Reading a minibinder interface through its substitutions

The starting design is a helical minibinder of 85 residues, set against a class I tRNA ligase family protein from Bacillota, possibly a single domain of it.

Target sequence: MNRSLAFAGKSFESRVPAGSMNEDWKSALTELYRKAGVLIEDGHLKEALELIFAHVRRANKYFDEQKPWIQVKQNREACAHTLFTCVQIIANFAQLLHPFLPFSCDKIRTFLSLGEPGWHWTDVPAGRTVHKLELLFERIDLSRIEEETKALGRGGEREH

Starting binder sequence: MFRRLRERLRRSPMSPEGRRAFERNEEALERYAEAYAAGRMSSRELGRRAAEIFPSREDRREFLIGLLQVDPEAQRAFAEEFRRR

Structure prediction before any mutation:
């Protein structure tokens, strides 16, 4: 069911939609920075990663439940809200996951033209160019993360 | 690995005080980083050791983030463990 992933670039001319932010998501990710930050500071690295991925899975579910490929034809404002929210979520995941998966997250930061990463909520303004928006979710997908980790390990794989 | 960690921390938002703590404690931090990479020290123990050295929680976080970013074996281990779930 991949039709939803292709429509965003076409419908919004490859720019971040002029939509509102889902404030529950902004609040949840702001708290995630705090909770994951404390876990990292205390060396609970696996727990920090798991907590972040739990939110990634919730974000994927949110996207699928909103069905923006249907919204775009029925309520363009709702579609803009969903897509704007998801772009913000992805940008912040690129910061939250950066300690664990720096290669993949740097690609997302370049793709979204983000500044230097920080450990706090960041915004992606409406109107910014985002070609093939659907690729952002693929970059965070578990199978994609696995491929990127293998690429990062290439230099040392033969050391035993 | 520790050479790459030093270089990465120079570009990080670590405070001047944190950088001085890093420099004063390089020998200890290198031993801790090597023990962690070898599996002789847990990341929780590494966090406790870092807390003794770095003056702020933010600088401690930057040290641990920098270490993760220069250790591809740790990154691979995270991906493998997560995949099992």
């Amino acid at each position: 069911m991949n039709r939803s992933l292709a429509f965003a670039g076409k419908s919004f001319e490859s720019r971040v939609p002029a939509g509102s932010m889902n404030e529950d998501w902004k609040s949840a990710l702001t708290e995630l920075y705090r909770k994951a930050g404390v876990l990292i500071e205390d060396g609970h690295l696996k727990e920090a990663l798991e907590l972040i991925f739990a939110h990634v899975r919730r974000a994927n579910k949110y996207f699928d439940e909103q069905k923006p490929w249907i919204q775009v034809k029925q309520n363009r404002e709702a579609c803009a809200h969903t897509l704007f929210t998801c772009v913000q979520i992805i940008a912040n995941f690129a910061q939250l996951l950066h300690p664990f998966l720096p290669f993949s997250c740097d690609k997302i930061r370049t793709f979204l033209s983000l500044g230097e990463p920080g450990w706090h909520w960041t915004d992606v303004p409406a109107g910014r160019t985002v070609h093939k928006l659907e690729l952002l979710f693929e970059r965070i997908d578990l199978s994609r993360i696995e491929e990127e980790t293998k690429a990062l390990g290439r230099g040392g794989e033969r050391e035993h | 690995m520790f050479r790459r960690l030093r270089e990465r921390l120079r570009r990080s938002p670590m405070s001047p005080e944190g950088r001085r703590a890093f420099e004063r404690n390089e020998e200890a931090l290198e031993r801790y980083a090597e023990a962690y990479a070898a599996g002789r020290m847990s990341s929780r123990e590494l966090g406790r050791r870092a807390a003794e050295i770095f003056p702020s929680r933010e600088d401690r976080r930057e040290f641990l983030i920098g270490l993760l970013q220069v250790d591809p074996e740790a990154q691979r281990a995270f991906a493998e463990e997560f995949r099992r779930r």

Binder helix 3 meets the target's loop at G43 and H44. Helix 4 lies across target I40, E41 and P99, and helix 5 reaches target L45, K46, L49 and E50. All structures and binding effects here come from a prediction model, so they are plausible guesses rather than measurements. Each mutant is made from, and compared with, the best design so far, called the reference. Substitutions always refer to the binder.

What does R57->L do in helix 4? Prediction: the mutant scores below the reference. The arginine lies against target E41 and forms a salt bridge with it, which leucine cannot do. The model finds no reliable placement for this mutant, so blaming the lost charge pair is only an inference.

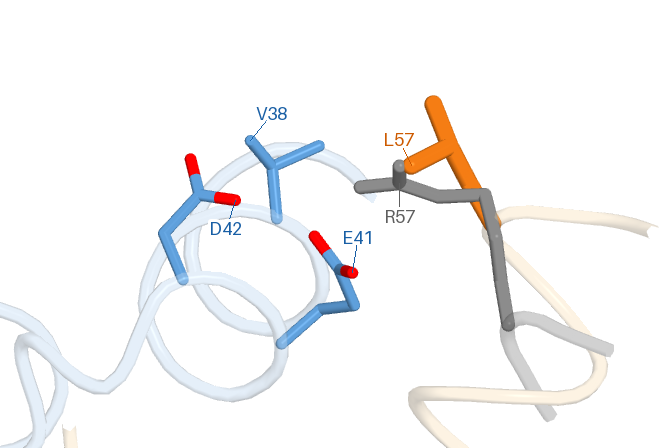
R57->L near target V38, E41 and D42, with the old side chain gray, the new one orange and target residues blue. The close-ups each come from a single predicted structure, whose polar contacts are dashed; the discussion ignores those that don't recur across predictions.

How does R44->E fare in helix 3? Prediction: it is a far better predicted binder and becomes the reference. Glutamate keeps the backbone hydrogen bond to target G43 and adds a hydrogen bond to target H44, although it trades a salt bridge with target E47 for a like charge nearby. The binder also resettles, bringing its R61 against target I40 and its Q69 against target H98. The new bond and altered seating seem to outweigh the repulsion.

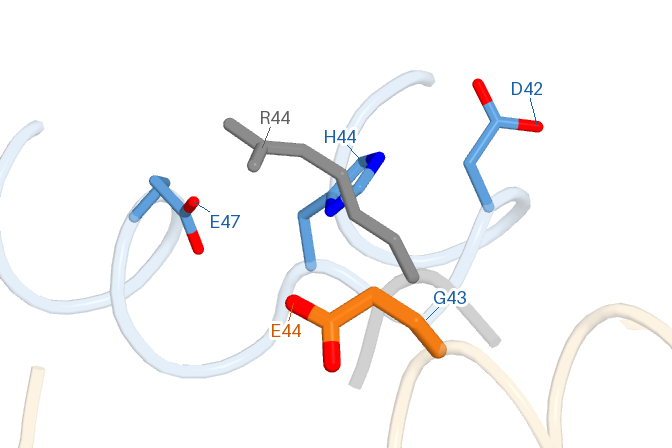
R44->E beside target D42, G43, H44 and E47.

What about I65->V in helix 4? Prediction: this scores below the reference. Valine, one carbon smaller, still touches target P99 and also meets I40. However, binder L68 loses target F100 and binder Q69 stops resting on P99, so isoleucine may support the fit of its neighbors better.

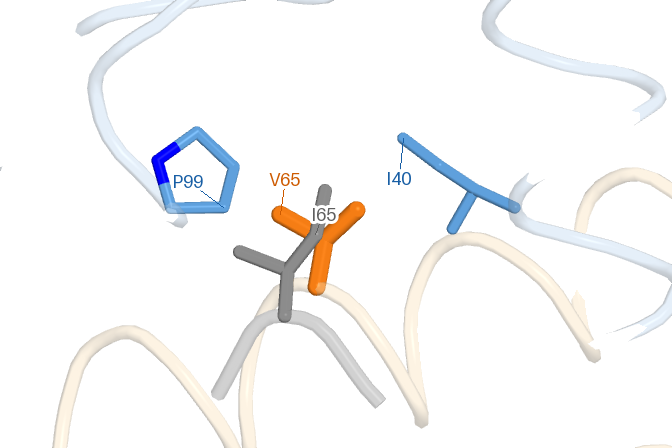
I65->V with target I40 and P99.

What follows from R60->V/R61->Q/R85->H, in helix 4 and at the chain's end? Prediction: a far poorer predicted binder. In the reference, R60 hydrogen bonds to the backbone of target E41, while R61 pairs with E41's charge and lies against target I40 and W119. The mutant docks differently, with V60 at target F103, Q61 at target L101, F103 and S104, and H85 making no lasting contact. Losing the hold on E41 is a plausible cause, but the three substitutions cannot be separated.

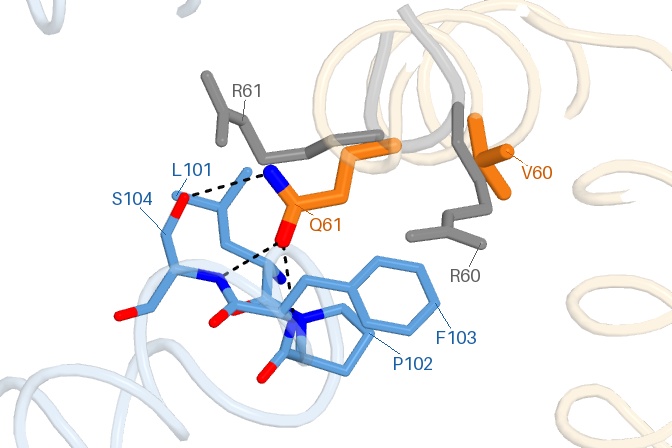
R60->V/R61->Q near target L101, P102, F103 and S104, with the old binder overlaid on the new pose.

What happens with S43->V in helix 3? Prediction: it scores far below the reference. Serine hydrogen bonds to the backbone of target G43. Valine still touches target G43 and L45 but has no hydroxyl to offer. The binder moves, and its E44 loses the backbone bond to G43 as well, suggesting that the small polar side chain holds helix 3 against this loop.

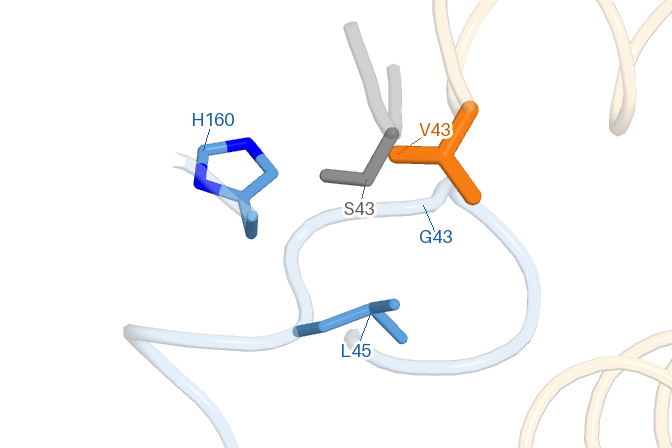
S43->V with target G43, L45 and H160.

And L68->A in helix 4? Prediction: the mutant is a far poorer predicted binder. Leucine nestles against target L45 and F100, whereas alanine only grazes target H98. The binder slides, its S43 and E44 lose their bonds to target G43, and its R4 and R8 find target E116 to G118. Those new contacts apparently cannot replace a large hydrophobic side chain in the middle of the interface.

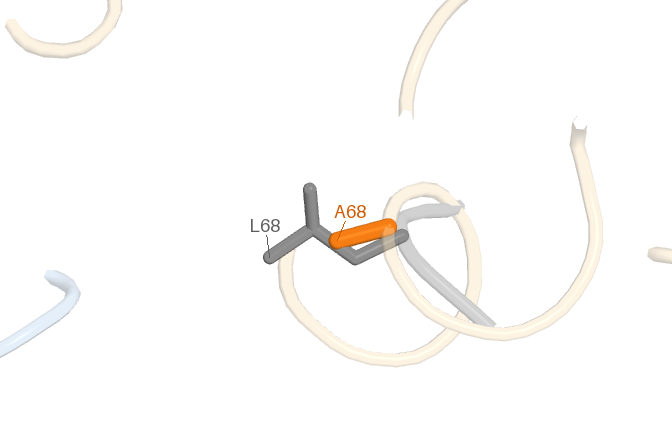
L68->A with the old binder overlaid on the new pose and no target residue near enough to draw.

How does E44->H compare? Prediction: it scores level with the reference, which keeps E44. Histidine preserves the hydrogen bonds to target G43 and H44 and removes the like charge near target E47. Glutamate and histidine both bond to H44 where arginine does not, so that bond may matter more here than charge.

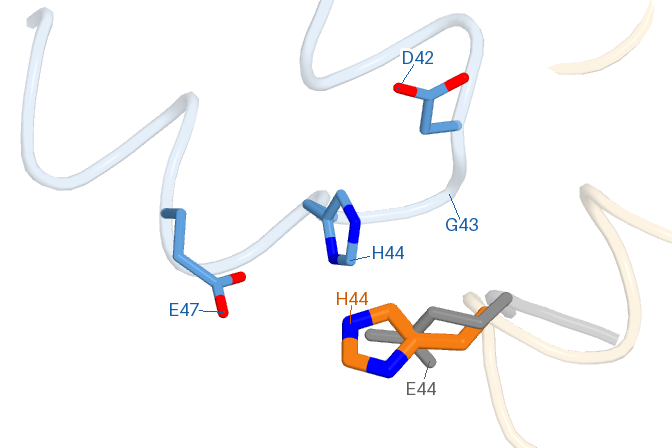
E44->H beside target D42, G43, H44 and E47.

What comes of R60->I/L64->V/R83->L, across helices 4 and 5? Prediction: there is no clear change, and the reference stays. I60 touches target E41 without the former hydrogen bond, and V64 keeps target I40 while adding L45. L83 leaves target G153 and R154 for E146. The three hydrophobic replacements are tolerated together, though gains and losses could be cancelling.

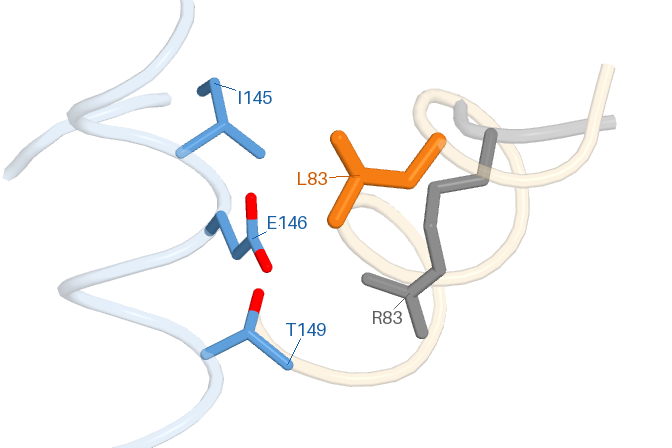
R83->L near target I145, E146 and T149, with the old binder overlaid on the new pose.

What does R61->N do in helix 4? Prediction: it scores far below the reference. Arginine lays its long chain against target I40 and W119 and forms a salt bridge with target E41. Asparagine is short and neutral, and the model cannot place the mutant with confidence. Together with the earlier glutamine mutant, this suggests a need for arginine's reach, its charge or both.

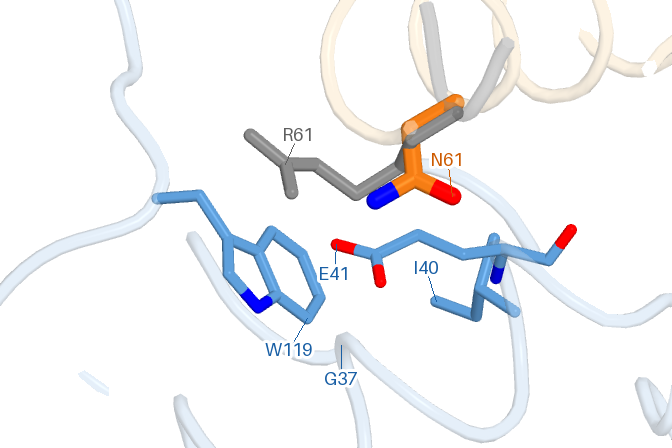
R61->N overlaid on the reference pose, with target G37, I40, E41 and W119.

What about S43->L/R57->H/R85->Q? Prediction: the result is a poorer predicted binder. Like valine, L43 cannot hydrogen bond to target G43 through its side chain, and again the binder moves and its E44 loses the backbone bond. H57 hydrogen bonds to target E41 but gives up arginine's salt bridges to E41 and D42. Q85 reaches target F53 and the target's own R57. The first two substitutions echo earlier losses, though neither is isolated here.

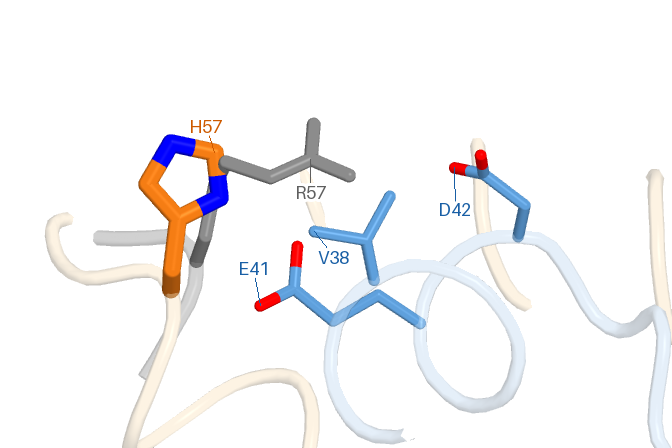
R57->H near target V38, E41 and D42.

How does R85->Y fare at the binder's tip? Prediction: it scores below the reference. Tyrosine removes a positive charge near target K46 and R158 and rests against target E50, which sounds helpful. Yet the binder repositions, losing the backbone hydrogen bonds from its E44 to target G43 and its F82 to target K46. The cost may lie in that movement, which the local contacts do not explain.

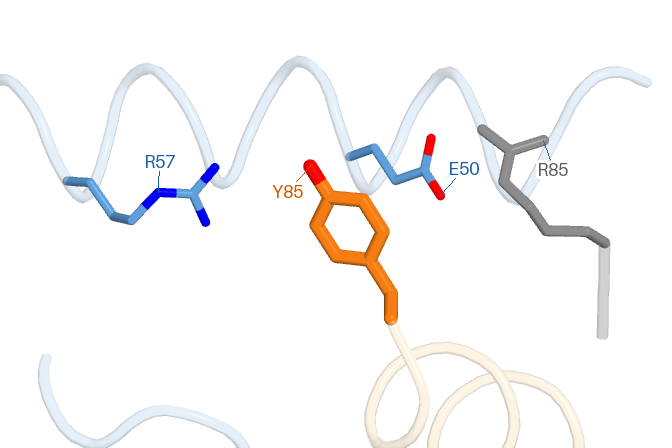
R85->Y near target E50 and R57, with the old binder overlaid on the new pose.

What happens with R83->P in helix 5? Prediction: a poorer predicted binder. Arginine touches target G153 and hydrogen bonds to the backbone of target R154, while proline makes no lasting contact. The backbone bonds of binder E44 and F82 disappear too. Since leucine was tolerated here in a combined mutant, proline's tendency to distort helices may matter more than the missing arginine.

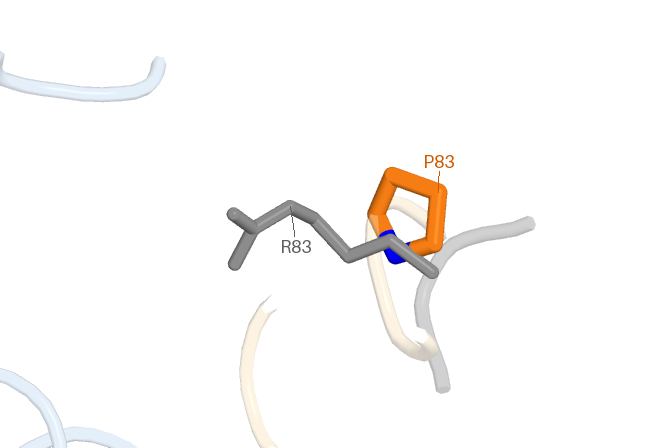
R83->P with the old binder overlaid on the new pose and no target residue within drawing range.

What does F82->Y do next door? Prediction: it scores above the reference and takes its place. Tyrosine keeps the contacts with target K46, L49 and E50 and the backbone bond to K46, and it extends to target T149. Binder R60 also gains a salt bridge with target D42. The hydroxyl probably adds useful reach while the ring preserves the existing fit.

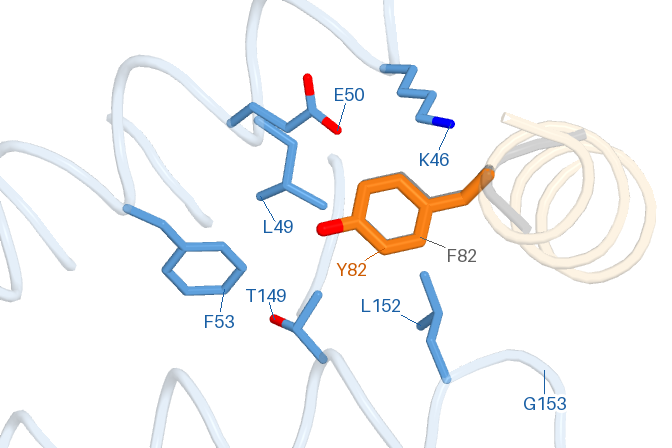
F82->Y among target K46, L49, E50, F53, T149, L152 and G153.

What comes of A21->L/L64->I/Q75->N, in helices 2, 4 and 5? Prediction: this is a better predicted binder, and all three carry forward. Position 21 has no lasting target contact either way, and I64 meets target I40 as leucine did. Q75 only brushed target P102, whereas the shorter N75 rests against it and hydrogen bonds to the backbone of target P99 and F100. Meanwhile binder R60 loses its bonds to target E41 and D42. Asparagine offers the most visible explanation, but it is not tested alone.

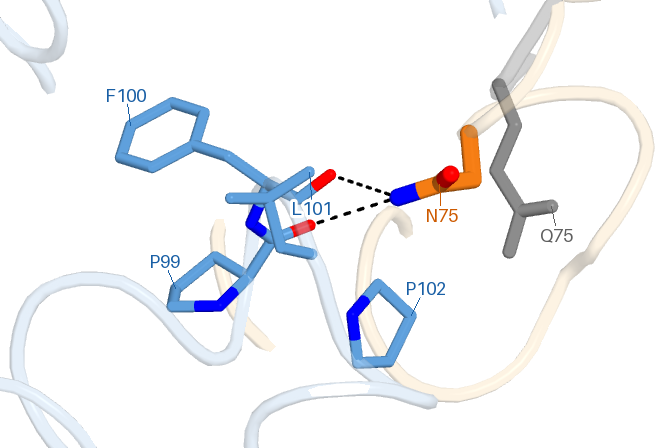
Q75->N beside target P99, F100, L101 and P102.

How does Y36->L/R57->Q/R83->M compare, again in helices 2, 4 and 5? Prediction: it scores far below the reference. L36 loses tyrosine's faint touch on target L45, and M83 loses target G153 and R154. Q57 still lies against target E41, but without a positive charge. These modest contact changes do not account for so large a drop, and no single substitution can be blamed.

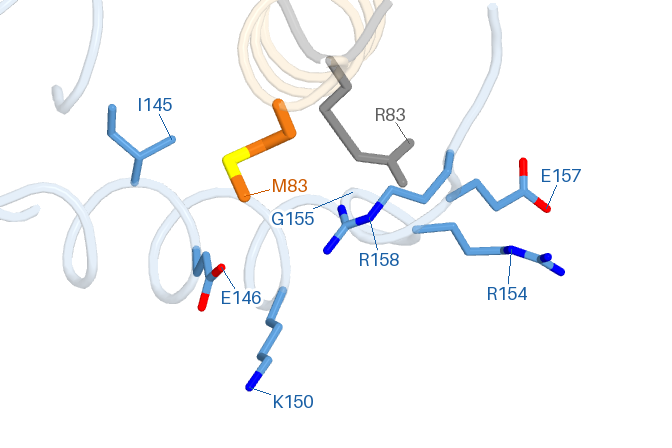
R83->M near target E146, K150, R154 and their neighbors.

The best design overall carries A21->L/R44->E/L64->I/Q75->N/F82->Y. It scores far above the start, and its interface is predicted with confidence.

Final binder sequence: MFRRLRERLRRSPMSPEGRRLFERNEEALERYAEAYAAGRMSSEELGRRAAEIFPSREDRREFIIGLLQVDPEANRAFAEEYRRR

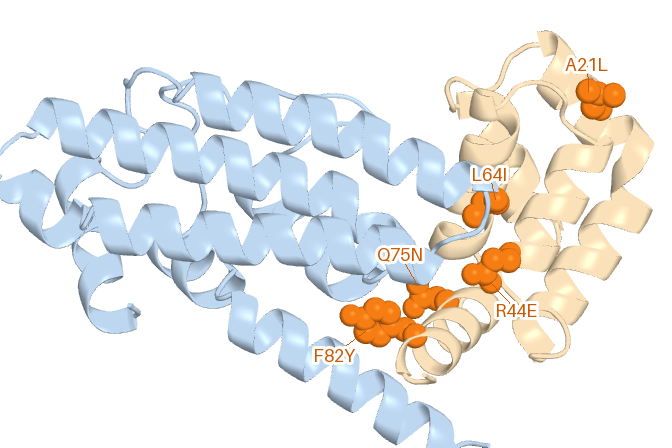
The final complex, with the target pale blue, the binder pale orange and side chains that differ from the start as orange spheres.

The predictions favor a binder that holds the target's G43 loop with a small hydrogen bond donor, serine, at position 43. Beside it, position 44 does better with glutamate or histidine than with arginine. Target E41 is best faced by binder arginines at 57 and especially 61, where the long chain also covers target I40 and W119. The hydrophobic surface around target L45, P99 and F100 favors full-sized side chains, isoleucine at binder 65 and leucine at 68. In binder helix 5, tyrosine at 82 suits the surface from target K46 to T149, and asparagine at 75, with less certain evidence, suits the backbone of target P99 and F100.

The predictions argue against hydrophobic replacements at binder 43, neutral ones at 57 or 61, smaller side chains at 65 or 68, proline at 83 and tyrosine at 85. Relieving a like charge or adding a contact is not enough to expect a gain, especially if the binder loses its hydrogen bonds to the target's loop along the way.